# Editing a minibinder against a Gilvibacter protein

The surface covered by the binder consisted of a short helical stretch and several loops, which presented a mixture of aromatic, aliphatic, polar and positively charged side chains. It belonged to the NADH:ubiquinone oxidoreductase intermediate-associated protein 30 domain-containing protein from Gilvibacter, and the sequence used may be a single domain of that protein.

Target sequence: MITKASVLIAVITMWATQPLLLDFGTTGNNQEWFALNDNVMGGVSSGKLRYTPSSFVFEGQVSLENNGGFASARGPFEAMDLSKFSTVIIKYRSSGMDFALSLNNSRLWYRPNYKSKLPNTNGQWKIINLDINAFKEYRVGKETGNSIDKKVLQKIIRLGIISDEKRAGIYSIEVDFIKFS

Starting minibinder, 93 residues: NEENEGKVTREMAMFLIAALAIMFPEEEIGLTEEKLEAIIEEVSKMPERVSVKEALEVLQKHGVNISREDFDKKLRKIFKLHGLKLNEKLFER

Folding the sequences together gives this model.
Amino acid sequence: MITKASVLIAVITMWATQPLLLDFGTTGNNQEWFALNDNVMGGVSSGKLRYTPSSFVFEGQVSLENNGGFASARGPFEAMDLSKFSTVIIKYRSSGMDFALSLNNSRLWYRPNYKSKLPNTNGQWKIINLDINAFKEYRVGKETGNSIDKKVLQKIIRLGIISDEKRAGIYSIEVDFIKFS
Amino acid sequence: NEENEGKVTREMAMFLIAALAIMFPEEEIGLTEEKLEAIIEEVSKMPERVSVKEALEVLQKHGVNISREDFDKKLRKIFKLHGLKLNEKLFER
């Protein structure tokens, strides 16, 4: 027997936002991320990305030679409406430098990207929550002073993890999952 | 290799031009987002190494109002702001 209360609960449940989960690893739901380093700008940094059963590991060495100095792990280009979420939850561990989670709404690298800091964990696993509305706008490596807005969140096409400091040296970041909720 | 000391990679040239558009108001030199897109596309098809003169010519072809002297000054600011190592041979030609 369907009652008014049962219909209202079903409607409310139907409109609840379903989380978006990137569960990295050979046993997870995502094996599509790859390394993209400063070679595209003539740099000589190294970096490789490999999958474990439950994660990806991105590691290598950043060089500042030839005006390089960044390392990145990038997902595929894929349209995503992230404006319905409030929180990004990431389980990761890192060493060697600071990283940031980045969101892009353009294929054009010189248009803005939006970053939230992933503090160095000194090799320890951490789960952190990021406010999706607090991602900061960057253009060509410089903060503009703006935060990401809802129109940009509606049109995200790529996620990434990028080095977030100009530092030479050995680095590693391992990511178990990224969850939007 | 000494021939290349007065040049940058075309990717570095594209970076410098994008930084130019971001750092300086479009009212100053006329570098709009539409022009930037066209300029970046053209530079992406150039030879692997690009001189300051060649980059300037592409900018001016697209209606960017900038002299060589002002371009050099702005490039120096971009190199400094982004912590990039500047090779003075870039400005000798």

All structures and binding effects described here were computed, not measured. Each round edited the running best, initially the starting design, and compared the variant with it.

## Round 1: E11G

The E11G variant was built from the starting design and was predicted to be the stronger binder. With Glu11 in its first helix, the binder could not be placed reliably on the target. With Gly11 it could, and this position just grazed target Val40 and Met41.

Glycine has no side chain to contribute, so the gain probably came from removing a long, charged group from beside two hydrophobic residues. E11G was carried forward.

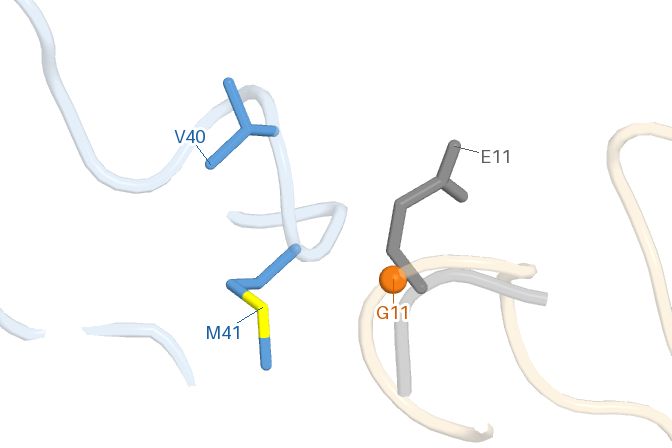
E11G beside target Val40 and Met41, with the old side chain in gray, the new one in orange and target residues in blue. Here and below, any dashes link polar atoms that lie close in one sampled model; only those that persist from model to model count as bonds in the text.

## Round 2: A18V

For the A18V variant, predicted affinity fell relative to the running best. Binder Ala18, in helix 1, had rested against target Trp109, and with valine there the complex could no longer be modelled with confidence. Valine adds two methyl groups close to the backbone, which may have been more than the space beside the indole ring could hold. Ala18 stayed.

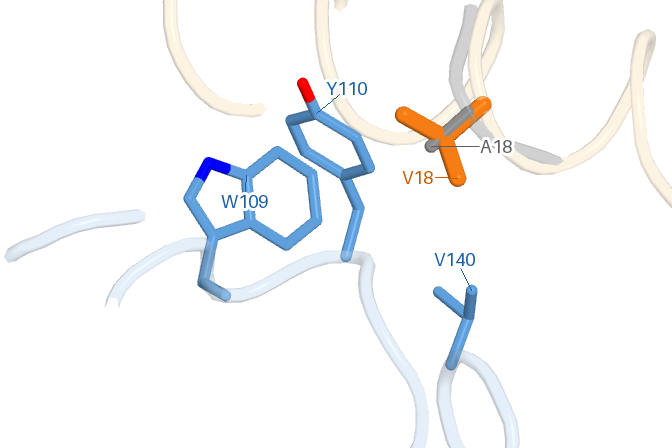
A18V with target Trp109, Tyr110 and Val140.

## Round 3: L84Y

Our calculations indicated that L84Y disfavored complex formation. Leu84, in a binder loop, lay against target Asn67, and tyrosine did the same. Elsewhere, binder Phe15 gained contact with target Trp109.

These contacts did not account for the decline, although a rigid aromatic ring may have fitted less comfortably than leucine. The edit was dropped.

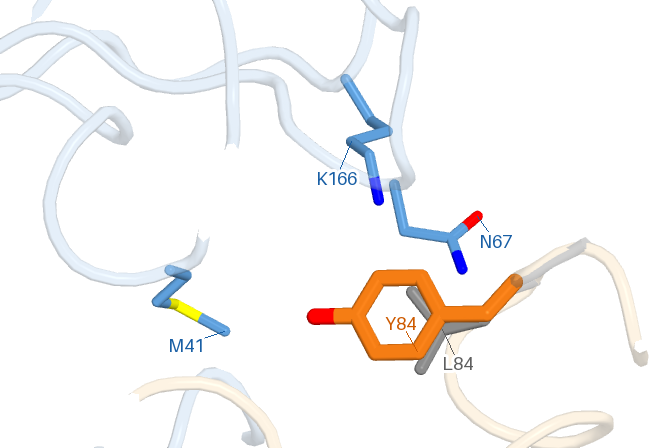
L84Y with target Met41, Asn67 and Lys166.

## Round 4: M14W/K85N

For this binder, M14W/K85N was predicted to hinder binding severely. Met14 in binder helix 1 had leaned on target Trp109, and binder loop residue Lys85 had made a backbone hydrogen bond to target Asn67. The variant had no dependable binding arrangement.

A bulky indole in place of flexible methionine could have crowded Trp109, while asparagine could have altered the loop's shape. The two effects could not be separated, and neither edit was kept.

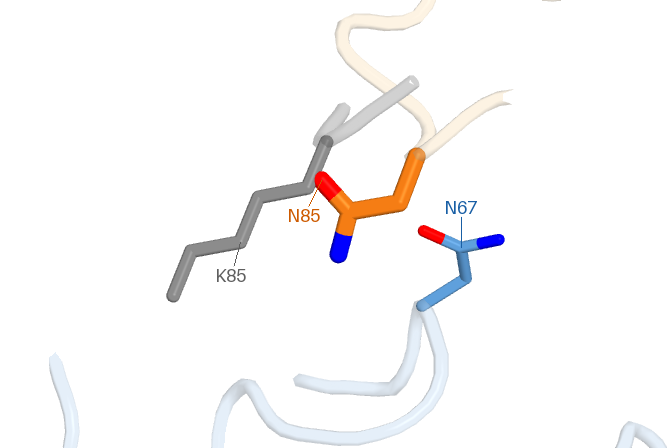
K85N with target Asn67.

## Round 5: I22G/L84G

Built from the running best, the I22G/L84G variant was modelled as much the weaker binder. Binder Ile22, in helix 1, had covered target Arg139 and Val140, while binder Leu84 had met target Asn67. With both reduced to glycine, the binder's position became uncertain.

The pair stripped nonpolar surface from two parts of the interface and probably loosened the backbone, though either edit might have dominated. Both were discarded.

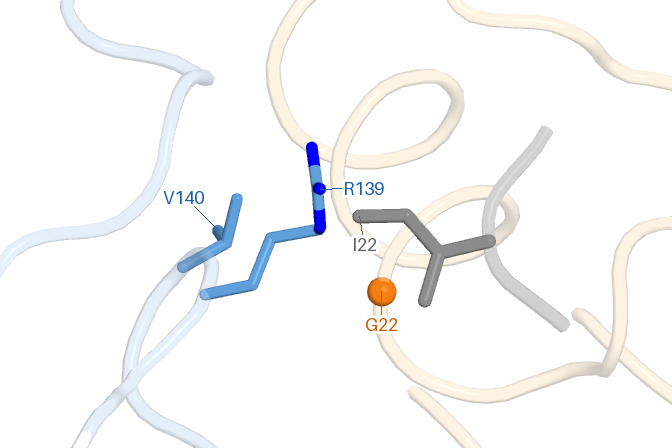
I22G with target Arg139 and Val140.

## Round 6: L81M

With L81M, computed affinity stayed about level. Leu81, in binder helix 4, both packed against target Lys142 and formed a backbone hydrogen bond to it. Methionine preserved the hydrogen bond but lost the packing, which suggested that this side-chain contact counted for little. With no clear gain, the running best retained Leu81.

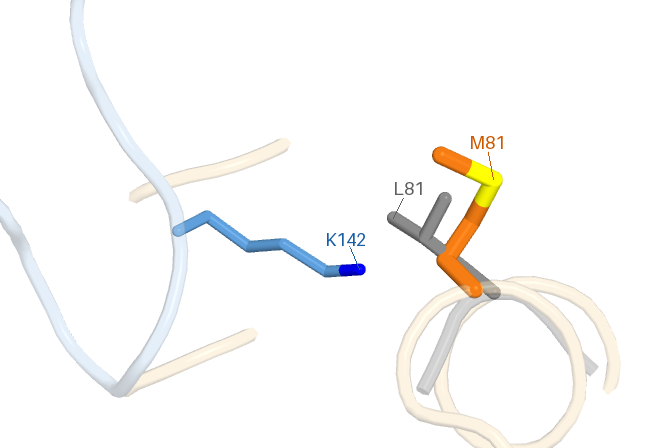
L81M with target Lys142.

## Round 7: E37M

The calculations indicated that E37M made complex formation less favorable. Glu37, in binder helix 2, had formed a salt bridge with target Arg111, whereas the methionine variant could not be positioned with any certainty. Methionine has a similar reach to glutamate but no charge, so the likely cost was the lost pairing with arginine. The edit was set aside.

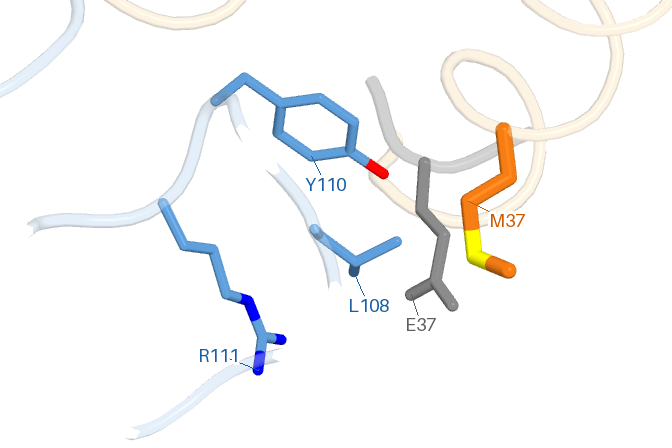
E37M with target Leu108, Tyr110 and Arg111.

## Round 8: F15L

F15L greatly hindered predicted binding. Phe15, in binder helix 1, had touched both Met41 and Val140 of the target, bridging two segments far apart in sequence. The leucine variant yielded no trustworthy complex.

Leucine is also hydrophobic, so the position seemed to need something more, probably the reach and flat face of the phenyl ring. Phe15 was retained.

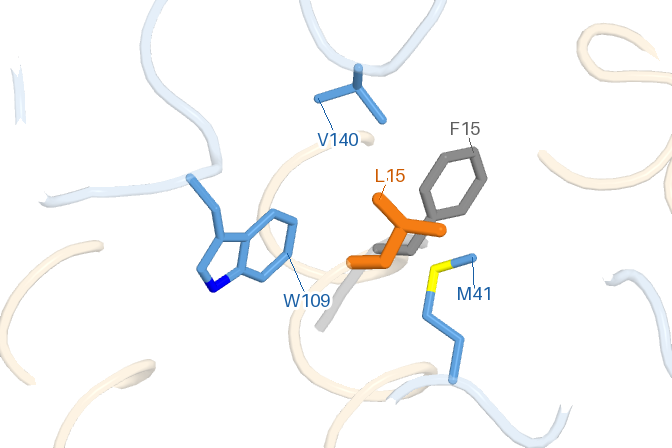
F15L with target Met41, Trp109 and Val140.

## Round 9: L84T

The L84T variant was predicted to be a far weaker binder than the running best. Where binder Leu84 had sat against target Asn67, threonine left the whole binding arrangement in doubt.

Threonine is shorter, more polar and branched next to the backbone. Since the larger tyrosine had kept the contact and cost less, reaching Asn67 appeared to matter at this position. Leu84 remained.

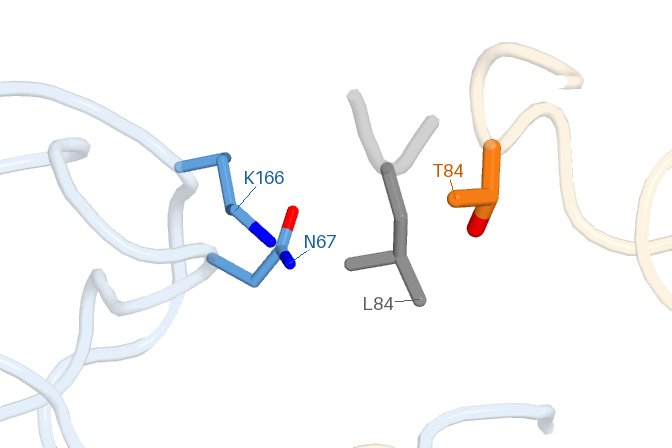
L84T with target Asn67 and Lys166.

## Round 10: E37D

For the E37D variant, predicted affinity rose relative to the running best. Binder Asp37 kept the salt bridge that glutamate had made with target Arg111 and added a hydrogen bond to target Tyr110.

Shortening the side chain by one methylene apparently put the carboxylate where it could serve both partners, and aspartate also has less flexibility to lose on binding. E37D joined E11G in the running best.

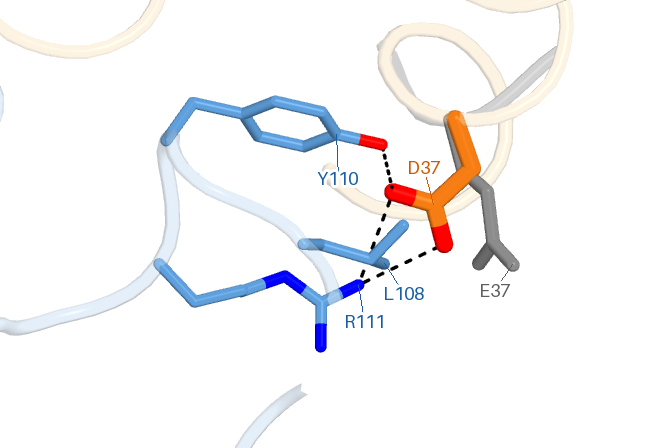
E37D with target Leu108, Tyr110 and Arg111.

## Round 11: M14F/I40A

Our calculations indicated that M14F/I40A strongly disfavored the complex. Binder Met14 had lain against target Trp109, and Ile40 in binder helix 2 against target Tyr110. No reliable placement emerged for the variant.

Phenylalanine may have adapted to the tryptophan less readily than methionine, and alanine may have fallen short of the tyrosine. Neither edit was tested alone, so the blame could not be assigned. The pair was dropped.

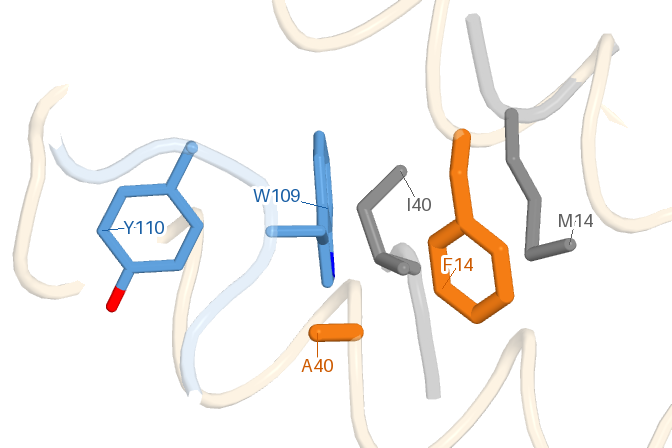
M14F/I40A with target Trp109 and Tyr110.

## Round 12: L36I

For this binder, L36I was computed to hinder binding by a large margin. Leu36, in binder helix 2, was in contact with target Tyr110, and so was the isoleucine that replaced it.

The contacts therefore left the loss unexplained. Moving the branch point nearer the backbone may have strained the helix or changed the fit against the ring. Leu36 was kept.

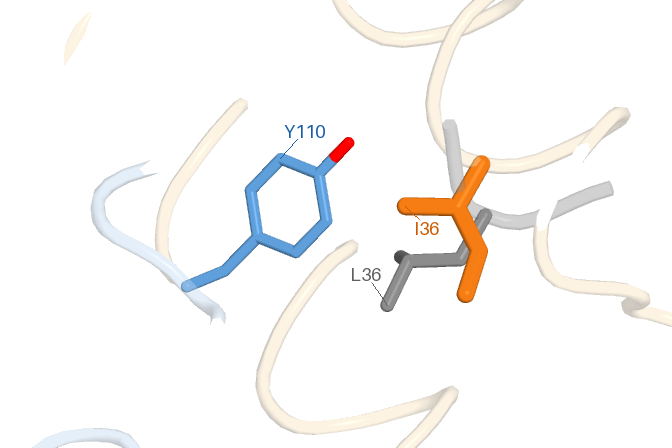
L36I with target Tyr110.

## Round 13: A18G

Made from the running best, the A18G variant was by far the weaker binder in the predictions. Binder Ala18 had by now been nestled against both Trp109 and Tyr110 of the target, and without its methyl group the model settled on no convincing complex.

Glycine could have left a gap and destabilized helix 1. Together with the valine result, this pointed to a space suited to about one methyl group. The edit was not carried forward.

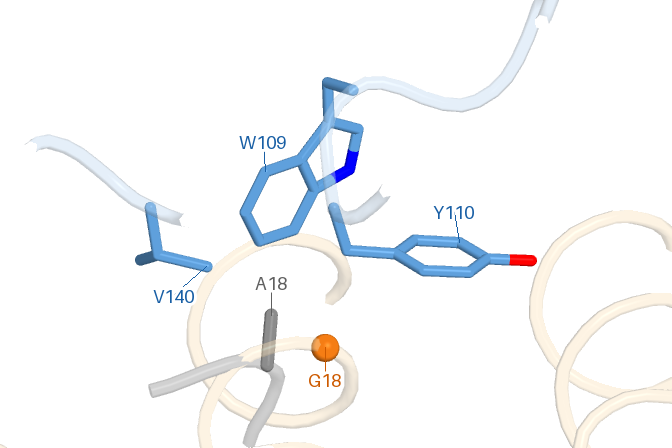
A18G with target Trp109, Tyr110 and Val140.

## Round 14: T9P/I22V

With T9P/I22V, modelled affinity for the target rose. Thr9, in a binder loop, had packed against target Met41 and hydrogen-bonded to its backbone, whereas Pro9 only brushed target Met41 and Gly42. Binder Val22 maintained isoleucine's contacts with target Arg139 and Val140, and binder Ala18 gained contact with Val140.

Proline may have stiffened the approach to helix 1 enough to offset the lost hydrogen bond, or the smaller valine may have let that helix sit closer. The credit belonged to the pair, and both edits entered the running best.

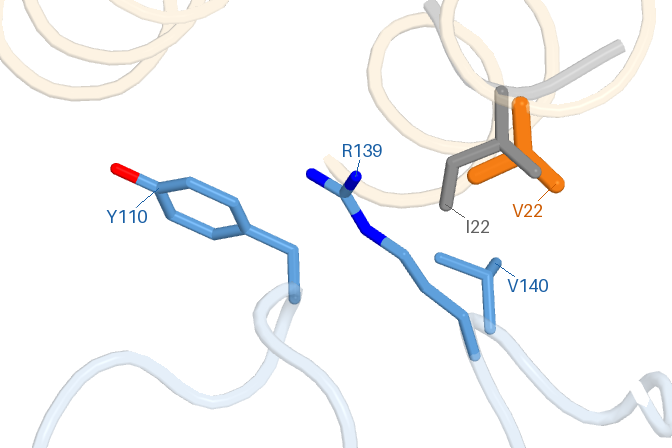
I22V with target Tyr110, Arg139 and Val140.

## Round 15: F79L

The calculations indicated that F79L was roughly neutral toward complex formation. Phe79, in binder helix 4, had made only glancing contact with target Asn67, and leucine had no consistent contact with the target. Binder Met12 meanwhile came to rest against Asn67.

Either the ring had contributed little or the new contact made up for it. The running best kept Phe79.

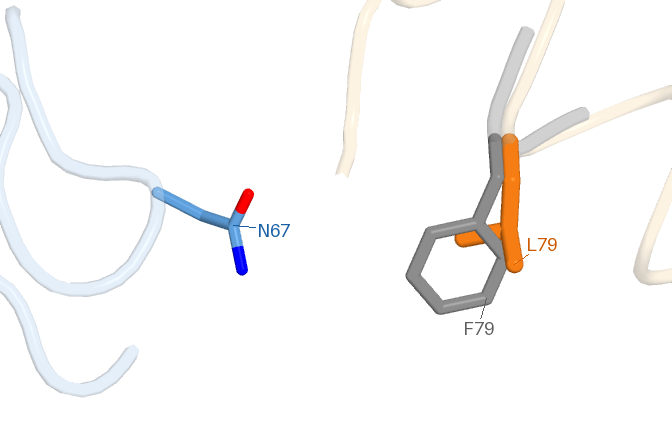
F79L with target Asn67.

## Round 16: L84H

L84H was predicted to hinder binding. Like leucine, binder His84 lay against target Asn67, and binder Met12 picked up a contact with that residue too, so the contacts offered no clear cause.

Histidine resembled tyrosine here in keeping the contact and costing less than threonine. Leucine's nonpolar, flexible side chain plausibly fitted better than either ring, and it was retained.

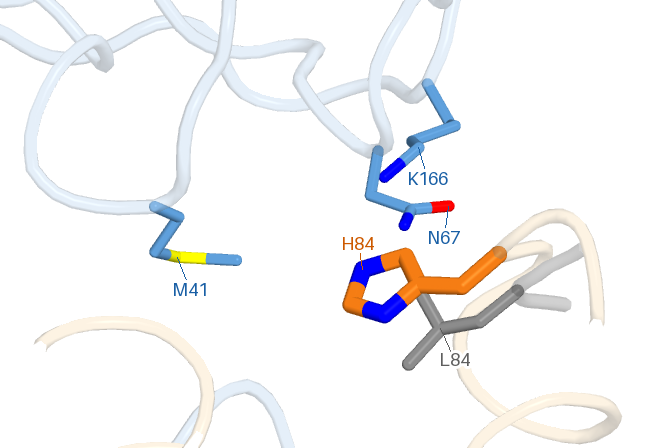
L84H with target Met41, Asn67 and Lys166.

## Round 17: G11Y/A19W

The G11Y/A19W variant was built from the running best and was expected to bind far more weakly. In binder helix 1, Gly11 had skimmed target Val40 and Met41, and Ala19 had skimmed target Val140. Tyr11 now pressed on target Met41 and Gly42, while Trp19 packed against Val140 and hydrogen-bonded to its backbone.

Elsewhere, binder Ala18 lost Val140, and binder Leu81 lost both its packing and its backbone hydrogen bond with target Lys142. One or both large rings may have propped the binder away from the surface, trading established contacts for local ones. Neither edit was kept.

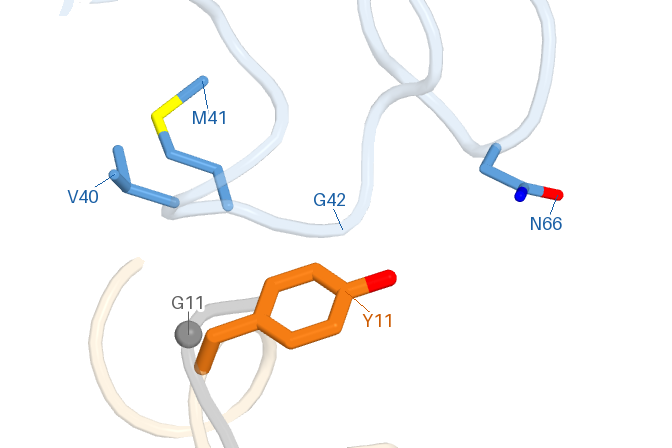
G11Y with target Val40, Met41, Gly42 and Asn66.

## Round 18: D37I

For the D37I variant, computed affinity fell. Binder Ile37 lay against target Leu108 and Tyr110 but gave up aspartate's hydrogen bond to Tyr110 and its salt bridge with target Arg111. Binder Glu33 also lost its salt bridge with target Arg139.

As with methionine earlier, a nonpolar side chain seemed a poor substitute for a carboxylate beside this basic patch. Asp37 stayed.

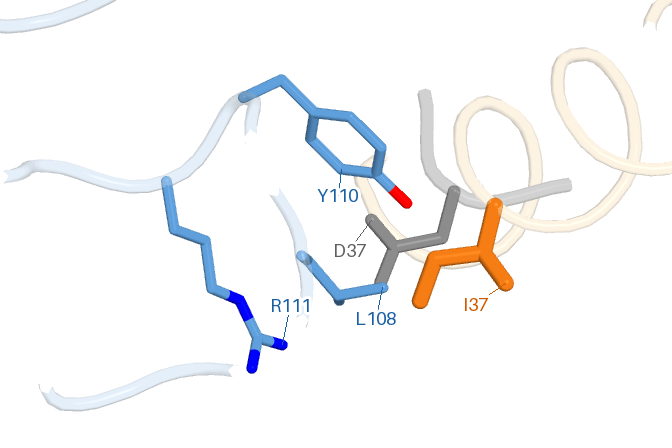
D37I with target Leu108, Tyr110 and Arg111.

## The best design

The best design overall came from round 14 and differed from the start by T9P/E11G/I22V/E37D. It ranked far above the starting design in predicted binding, and its interface was modelled with confidence.

Final sequence: NEENEGKVPRGMAMFLIAALAVMFPEEEIGLTEEKLDAIIEEVSKMPERVSVKEALEVLQKHGVNISREDFDKKLRKIFKLHGLKLNEKLFER

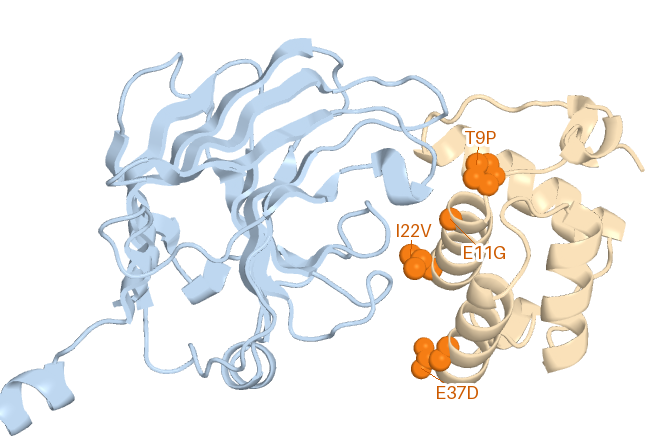
The whole final complex, with the target in pale blue, the binder in pale orange and the side chains that differ from the start as orange spheres.

## What this target wants from a binder

The predictions favored a closely fitted hydrophobic face on binder helix 1. Flexible Met14 met target Trp109, aromatic Phe15 spanned target Met41 and Val140, and small Ala18 sat against target Trp109, Tyr110 and Val140. An aliphatic side chain at binder position 22 covered target Arg139 and Val140, with valine favored in combination with binder Pro9. Glycine did best at binder position 11.

On binder helix 2, they favored nonpolar Leu36 and Ile40 against target Tyr110, alongside acidic residues. Binder Glu33 paired with target Arg111 and Arg139, and Asp37 engaged target Tyr110 and Arg111. Further along the binder, Leu81 and His82 met target Lys142, while Leu84 and Lys85 met target Asn67. Positions 81 and 85 made backbone hydrogen bonds, and leucine outranked every replacement tried at 84.

L81M and F79L were tolerated without predicted benefit. The predictions argued against removing the charge at binder position 37, resizing Ala18, or adding large rings at 11 and 19 together. They also disfavored the paired edits that replaced Met14 or cut Ile22 and Leu84 back to glycine. Even the seemingly conservative F15L and L36I carried large predicted penalties, suggesting that this surface rewarded side-chain shape as well as hydrophobicity.